The target is a small, acid-soluble spore protein of the alpha/beta type from Bacillota.

Target sequence: MPKNAKSPSGKGKQKKPKELTPLDRLKLEIAKELGLAEKIASAGWAELTAAESGRLGGVLNRRLKELQLAIGPKGTLIPTAKS

Starting nanobody, numbered sequentially along the chain: QVQLVESGGGLVQAGGSLRLSCAASGRTDSIRNMGWFRQAPGKEREIVGAINLIVDIAYYADSVRGRVTISRDYAQNTVYLQMNSLKPEDTAVYYCAASSRWYSRGLSPDADYNYWGQGTQVTVSS

Predicted starting complex, target first:
């Protein structure tokens, strides 16, 4: 579901809207490796093809295992049981 | 392109604490991972811990787990190693290291690090 009505715009800035979450930073680093960073910056995440999204998701899953991390709430990353 | 300078080493009694600093300068925007290593006389250099600068997650070797904490100061390009409950076997030269590689199994071998400091001596007396 899009969160159009729940956008933080217009209501006091309780969050830093330009700061990326750890998950966002990880995704962007992977996008750079896959050659997708410019497309995302100019056209947005929604314009990735199914193949591009699948590649990024597959790499993301592998990198999370390598880093011994799991996805937590609100774009955080949580260490897995044994780091 | 990147210079690393360790500081904060010295002599400390067993059971004490010490905080090491690693200040990075130069082209630091390419650095993705930083590690702390130590080498005692007659032993191989071993990793103590590392921090992934993309996600701000630290990893620790089993030999020091629970006794050390790695943190960083975003404004000063500085990474810290807080060591508590120090033991004589922690006596070593401690090195910080940095890498542009951002993924690993948490702790990376020393061959993955591109830049190294000159080291700082930590001596723990009984």

Every structure and binding outcome here comes from computation, not from experiment.

## Trial 1: Y103L

Binder Y103, in CDR3, rests against target R63. Is Y103L predicted to leave binding intact?

Result: Yes, and to improve it greatly, so this design becomes the parent. L103 only grazes target L67. Binder V55 gains target L26, while binder W102 loses its packing on E29 and I30 and its hydrogen bond to E33. These contacts do not readily explain the gain.

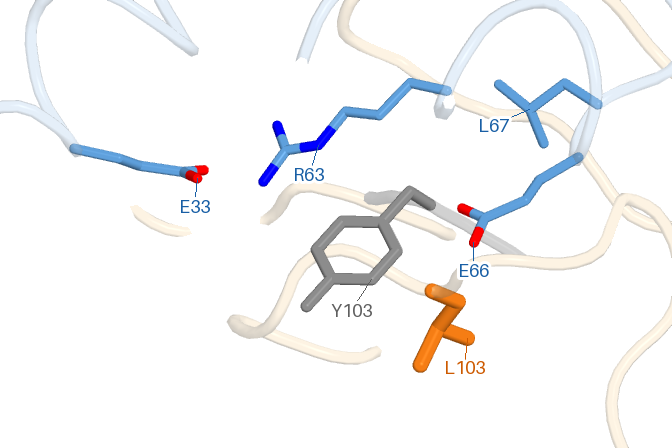
Y103L, with the old side chain gray, the new one orange, and target E33, R63, E66 and L67 blue. Dashes in these pictures mark polar contacts in a single prediction; the text goes by what most predictions agree on, which may be fewer bonds.

## Trial 2: R105L

In the parent, CDR3 residue R105 brushes target L67. Is R105L modelled as affinity-enhancing, affinity-reducing or affinity-neutral?

Result: Strongly affinity-reducing in the model, so the parent stays. No reliable binding pose emerges. Leucine may be a poor substitute for a long, charged side chain at the edge of the interface.

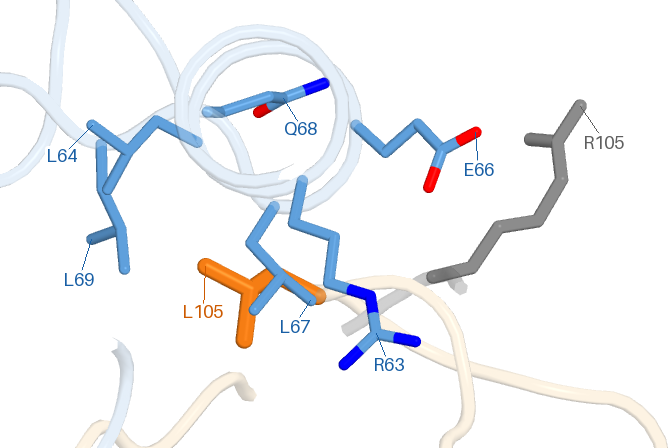
R105L laid onto the parent's pose, with target residues including E66, L67 and Q68.

## Trial 3: N52S

Binder N52, in CDR2, makes marginal contact with target L67. What is the expected effect of N52S?

Result: It is expected to diminish binding sharply and is dropped. The variant cannot be placed on the target with confidence. So light a contact hardly explains the loss, though asparagine may help shape CDR2.

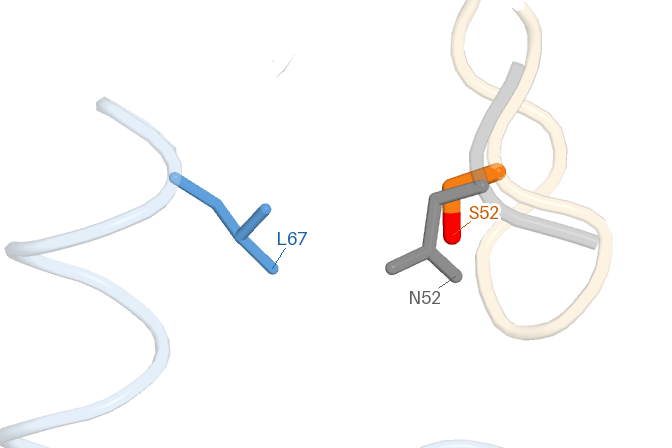
N52S beside target L67.

## Trial 4: R105F

Binder R105 just reaches target L67. True or false: relative to the parent, R105F is predicted to favor binding?

Result: False; it is predicted to disfavor binding heavily. F105 forms a backbone-to-backbone hydrogen bond with target L67 and lies against P79. However, binder R32 and I54 stop packing against target E29 and R25, respectively, and binder Y59 loses its hydrogen bond to L67. The new contacts seem to come at the expense of more useful ones.

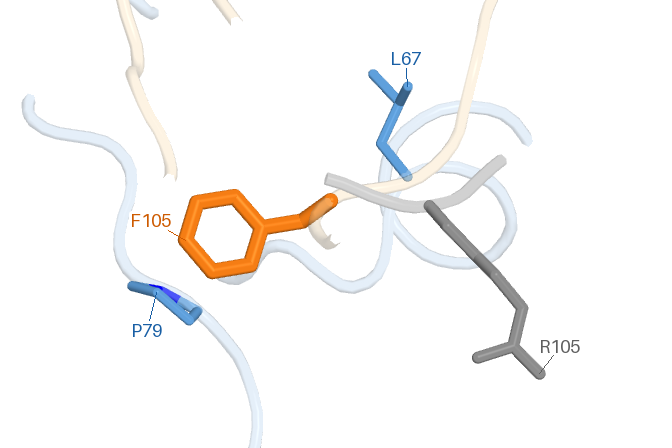
R105F with target L67 and P79, the parent laid onto the new pose.

## Trial 5: I54L

Binder I54, in CDR2, makes a backbone hydrogen bond to target R25 and sits against R25 and E29. Does I54L leave predicted binding intact?

Result: No, it severely impairs predicted binding, and no dependable pose is found. The two side chains are equal in size, so isoleucine's branch near the backbone may matter for fitting this target helix.

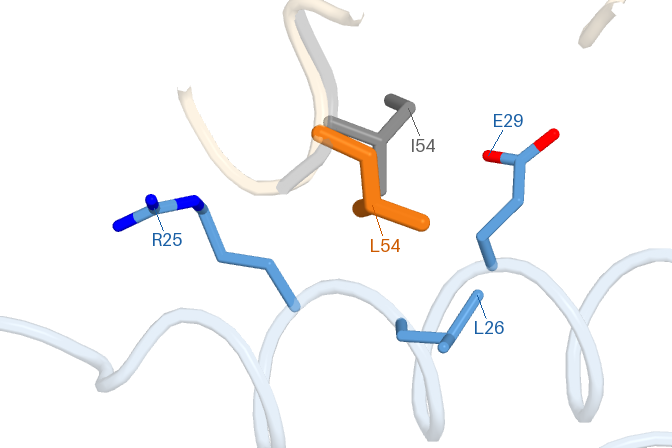
I54L laid onto the parent's pose, with target R25, L26 and E29.

## Trial 6: R32F, S104P and G106A

Binder R32, in CDR1, packs against and forms a salt bridge with target E29, near the like-charged target K32. In CDR3, S104 skims target E66 and L67, and G106 skims L67. Are R32F, S104P and G106A together affinity-enhancing, affinity-reducing or affinity-neutral in the prediction?

Result: Predicted to be strongly affinity-reducing. F32 still lies against E29 but cannot pair with its charge, while P104 and A106 make only glancing contacts. The lost salt bridge is a plausible cause, although no mutation is isolated.

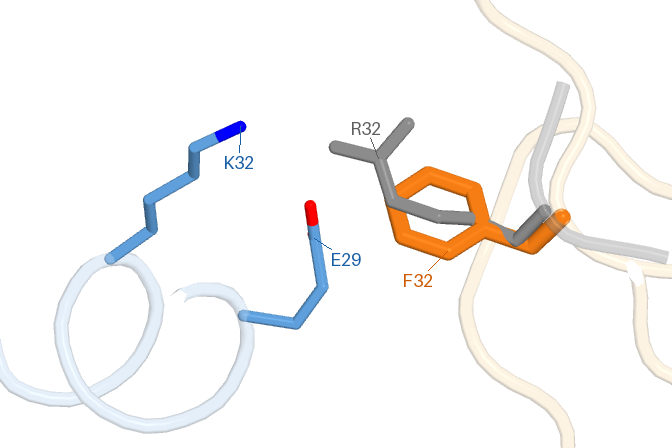
R32F with target E29 and K32.

## Trial 7: D56E

In the parent, CDR2 residue D56 lightly touches target R25. In short, what is the expected effect of D56E?

Result: It is expected to diminish binding, so the parent is kept. E56 packs against R25 and forms a salt bridge with it, while binder V55 gains target L69 and binder W102 regains target E29. The added contacts leave the decline unexplained.

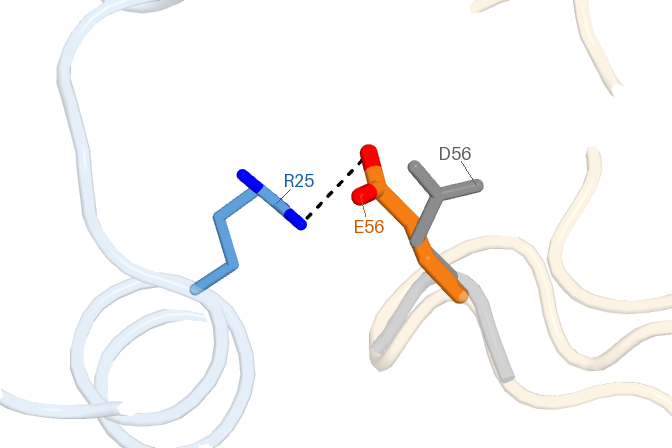
D56E beside target R25.

## Trial 8: I54P, Y59A and S104H

Binder I54 contacts target R25 and E29, and binder S104 grazes E66 and L67. Binder Y59, in CDR2, leans on target L67 and hydrogen-bonds to its backbone. True or false: I54P, Y59A and S104H together would favor modelled binding?

Result: False; they greatly disfavor it in the model, leaving no trustworthy pose. Proline restricts the backbone and alanine removes tyrosine's ring and hydroxyl, but any of the three mutations could contribute.

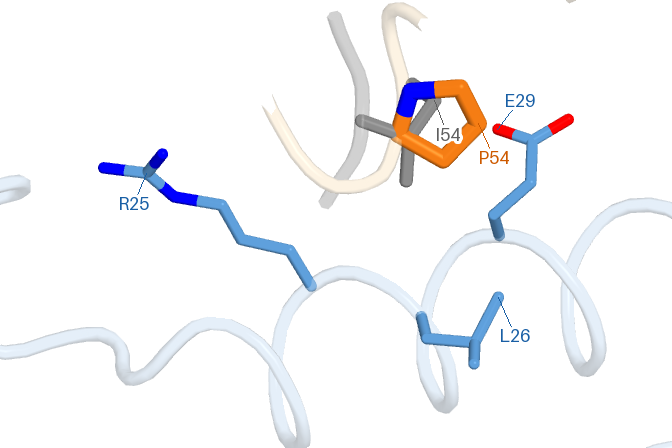
I54P with target R25, L26 and E29.

## Trial 9: D56L

Binder D56 lies just within reach of target R25. Is D56L predicted to leave binding intact?

Result: No, predicted binding is badly impaired, and the binder's placement becomes uncertain. Leucine removes a negative charge beside the positive R25, which may cost a useful attraction.

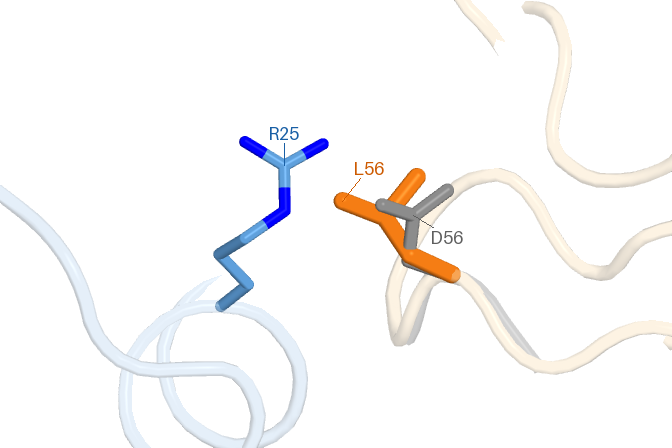
D56L beside target R25.

## Trial 10: Y59S

Binder Y59 holds target L67 through packing and a hydrogen bond to its backbone. Is Y59S computed to be affinity-enhancing, affinity-reducing or affinity-neutral?

Result: Computed to be markedly affinity-reducing. S59 has no consistent target contact. Binder I54 gains target L26 and binder W102 recovers E29 and its hydrogen bond to E33, while binder R32 loses its packing on E29. Serine is probably too short to do either of tyrosine's jobs.

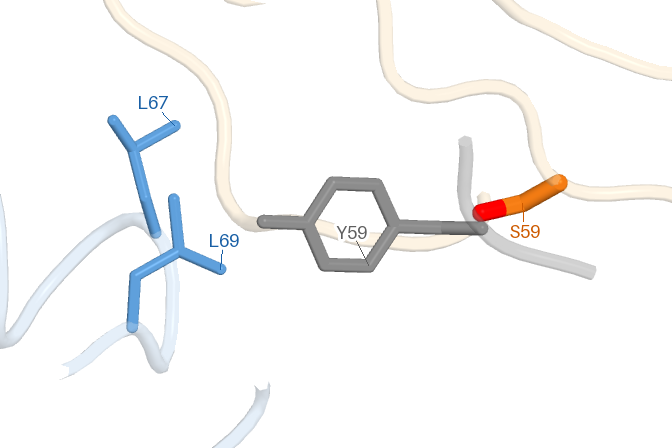
Y59S with target L67 and L69.

## Trial 11: D56A

Binder D56 has only a faint contact with target R25. What effect on binding is expected from D56A?

Result: A large loss is expected, with no convincing pose. Both uncharged replacements fare worse than glutamate, suggesting that negative charge matters here and that aspartate's shorter reach suits the site.

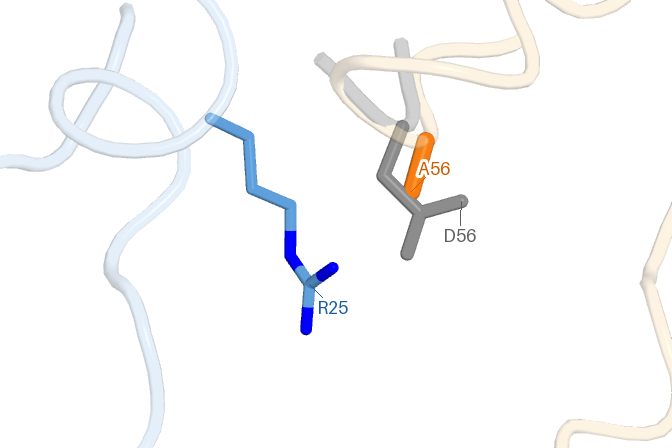
D56A beside target R25.

## Trial 12: R32I

Binder R32 lies against target E29 and pairs with its charge. True or false: R32I is predicted to favor binding over the parent?

Result: False; it is predicted to disfavor binding strongly, and the model settles on no clear pose. This single mutation supports the idea that position 32 needs a positive charge facing E29.

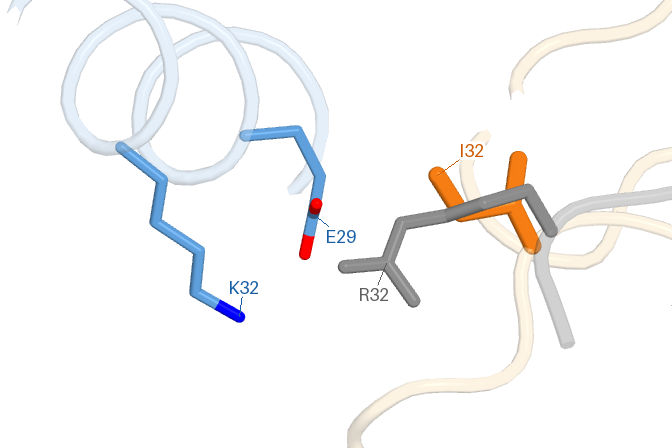
R32I with target E29 and K32.

## Trial 13: R32K, G106P and D110P

Binder R32 forms a salt bridge with target E29. In CDR3, G106 brushes target L67 and D110 has no stable target contact. Do R32K, G106P and D110P leave predicted binding intact?

Result: Yes, predicted binding improves, and all three enter the parent. Binder K32 keeps the packing and salt bridge with E29 without arginine's close approach to target K32. P106 nestles against target L67 and Q68, while P110 stays off the interface. Less repulsion, added packing or a stiffer CDR3 could each help, and the trial cannot separate them.

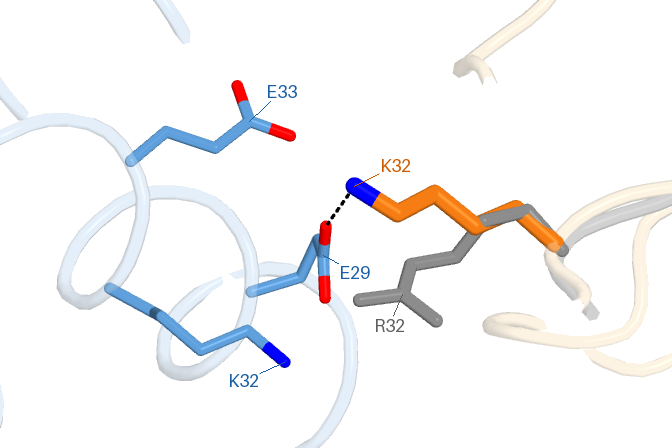
R32K with target E29, K32 and E33.

## Trial 14: S99V

Binder S99, in CDR3, makes no lasting contact with the target. Is S99V predicted to be affinity-enhancing, affinity-reducing or affinity-neutral?

Result: Affinity-enhancing in the prediction, and it is carried forward. V99 has no lasting contact either. Binder N52 now packs against target L67, binder I54 shifts its packing from R25 to L26, and binder W102 gives up L67 while regaining its hydrogen bond to E33. Valine probably acts indirectly, perhaps by adjusting how the loops sit.

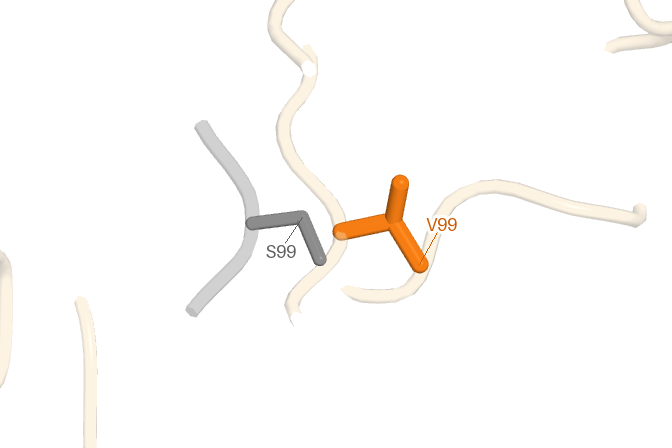
S99V, with no target residue close enough to be drawn.

## Trial 15: I54V, I57T and P106K

In the parent, I54 rests on target L26 and E29, its CDR2 neighbor I57 on target strand residues L69 and L77, and P106 on target L67 and Q68. Briefly, what is expected of I54V, I57T and P106K together?

Result: They are expected to diminish binding greatly and are discarded. V54 keeps isoleucine's contacts, but T57 loses both leucines and K106 only grazes Q68. The pose shifts, and target L67 loses binder N52 and Y59 while regaining W102. Lost nonpolar packing at 57 and 106 is a likely cause, though neither mutation is tested alone.

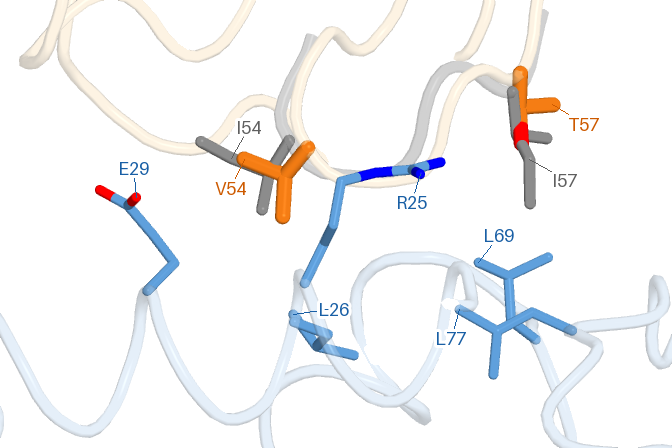
I54V and I57T with target R25, L26, E29, L69 and L77.

## Trial 16: V55M, R105N and P106H

Binder V55, in CDR2, sits against target L26 and L77. Binder R105 skims target E66 and Q68, and binder P106 meets L67 and Q68. True or false: V55M, R105N and P106H would favor predicted binding?

Result: False; predicted binding falls steeply, and the parent stands. M55 additionally reaches target L67 and L69, N105 makes no regular contact, and H106 packs against L67 and hydrogen-bonds to its backbone. Binder Y74 and W102 gain target R25 and L67, respectively. Yet binder K32 loses a salt bridge with target E33, and binder N52 and I54 lose L67 and L26. The larger side chains at 55 and 106 may crowd their neighbors, but losing R105 could also be responsible.

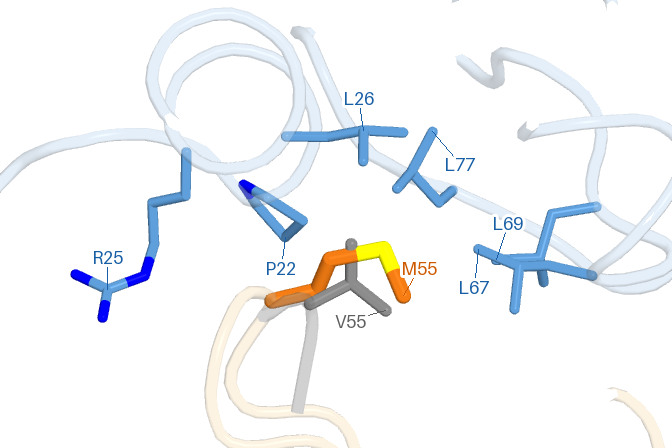
V55M with target residues including L26, L67, L69 and L77.

## Which design comes out best?

The design from trial 14 carries R32K, S99V, Y103L, G106P and D110P. It is predicted to bind far better than the starting nanobody, with a confidently modelled interface.

Final sequence: QVQLVESGGGLVQAGGSLRLSCAASGRTDSIKNMGWFRQAPGKEREIVGAINLIVDIAYYADSVRGRVTISRDYAQNTVYLQMNSLKPEDTAVYYCAAVSRWLSRPLSPPADYNYWGQGTQVTVSS

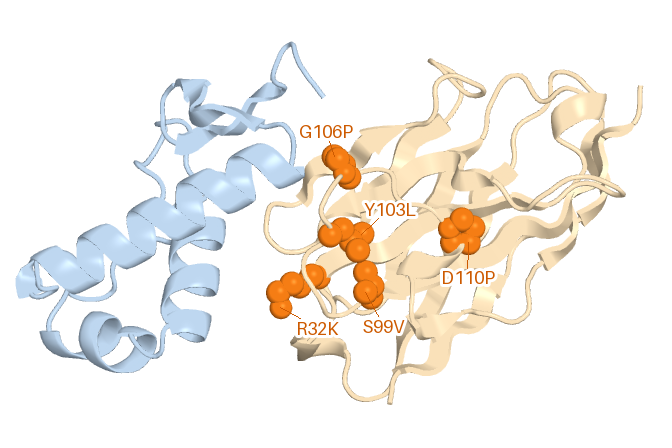
The final complex, with the target pale blue, the binder pale orange, and side chains that differ from the start as orange spheres.

## What does this target want from a binder?

The predictions favor nonpolar cover for target L26, L67, L69 and L77, mostly from CDR2. Binder I54, V55 and I57 supply branched hydrophobic side chains, while Y59 provides a ring and a hydrogen bond at L67, alongside N52. In CDR3, W102 spans target L26, E29, E33 and R63 and hydrogen-bonds to E33, although it is never varied.

They also favor complementary charges around this patch: a positive residue at binder position 32 for target E29 and E33, and aspartate at 56 for target R25. Leucine at binder position 103 and valine at 99 help with little or no direct contact. Prolines at 106 and 110 are supported only in combination with R32K.

The predictions argue against removing the charges at binder positions 32, 56 or 105, shrinking Y59 or N52, and replacing I54 even with leucine. Extra contacts alone are a poor guide, since several variants gain them and are still predicted to bind worse.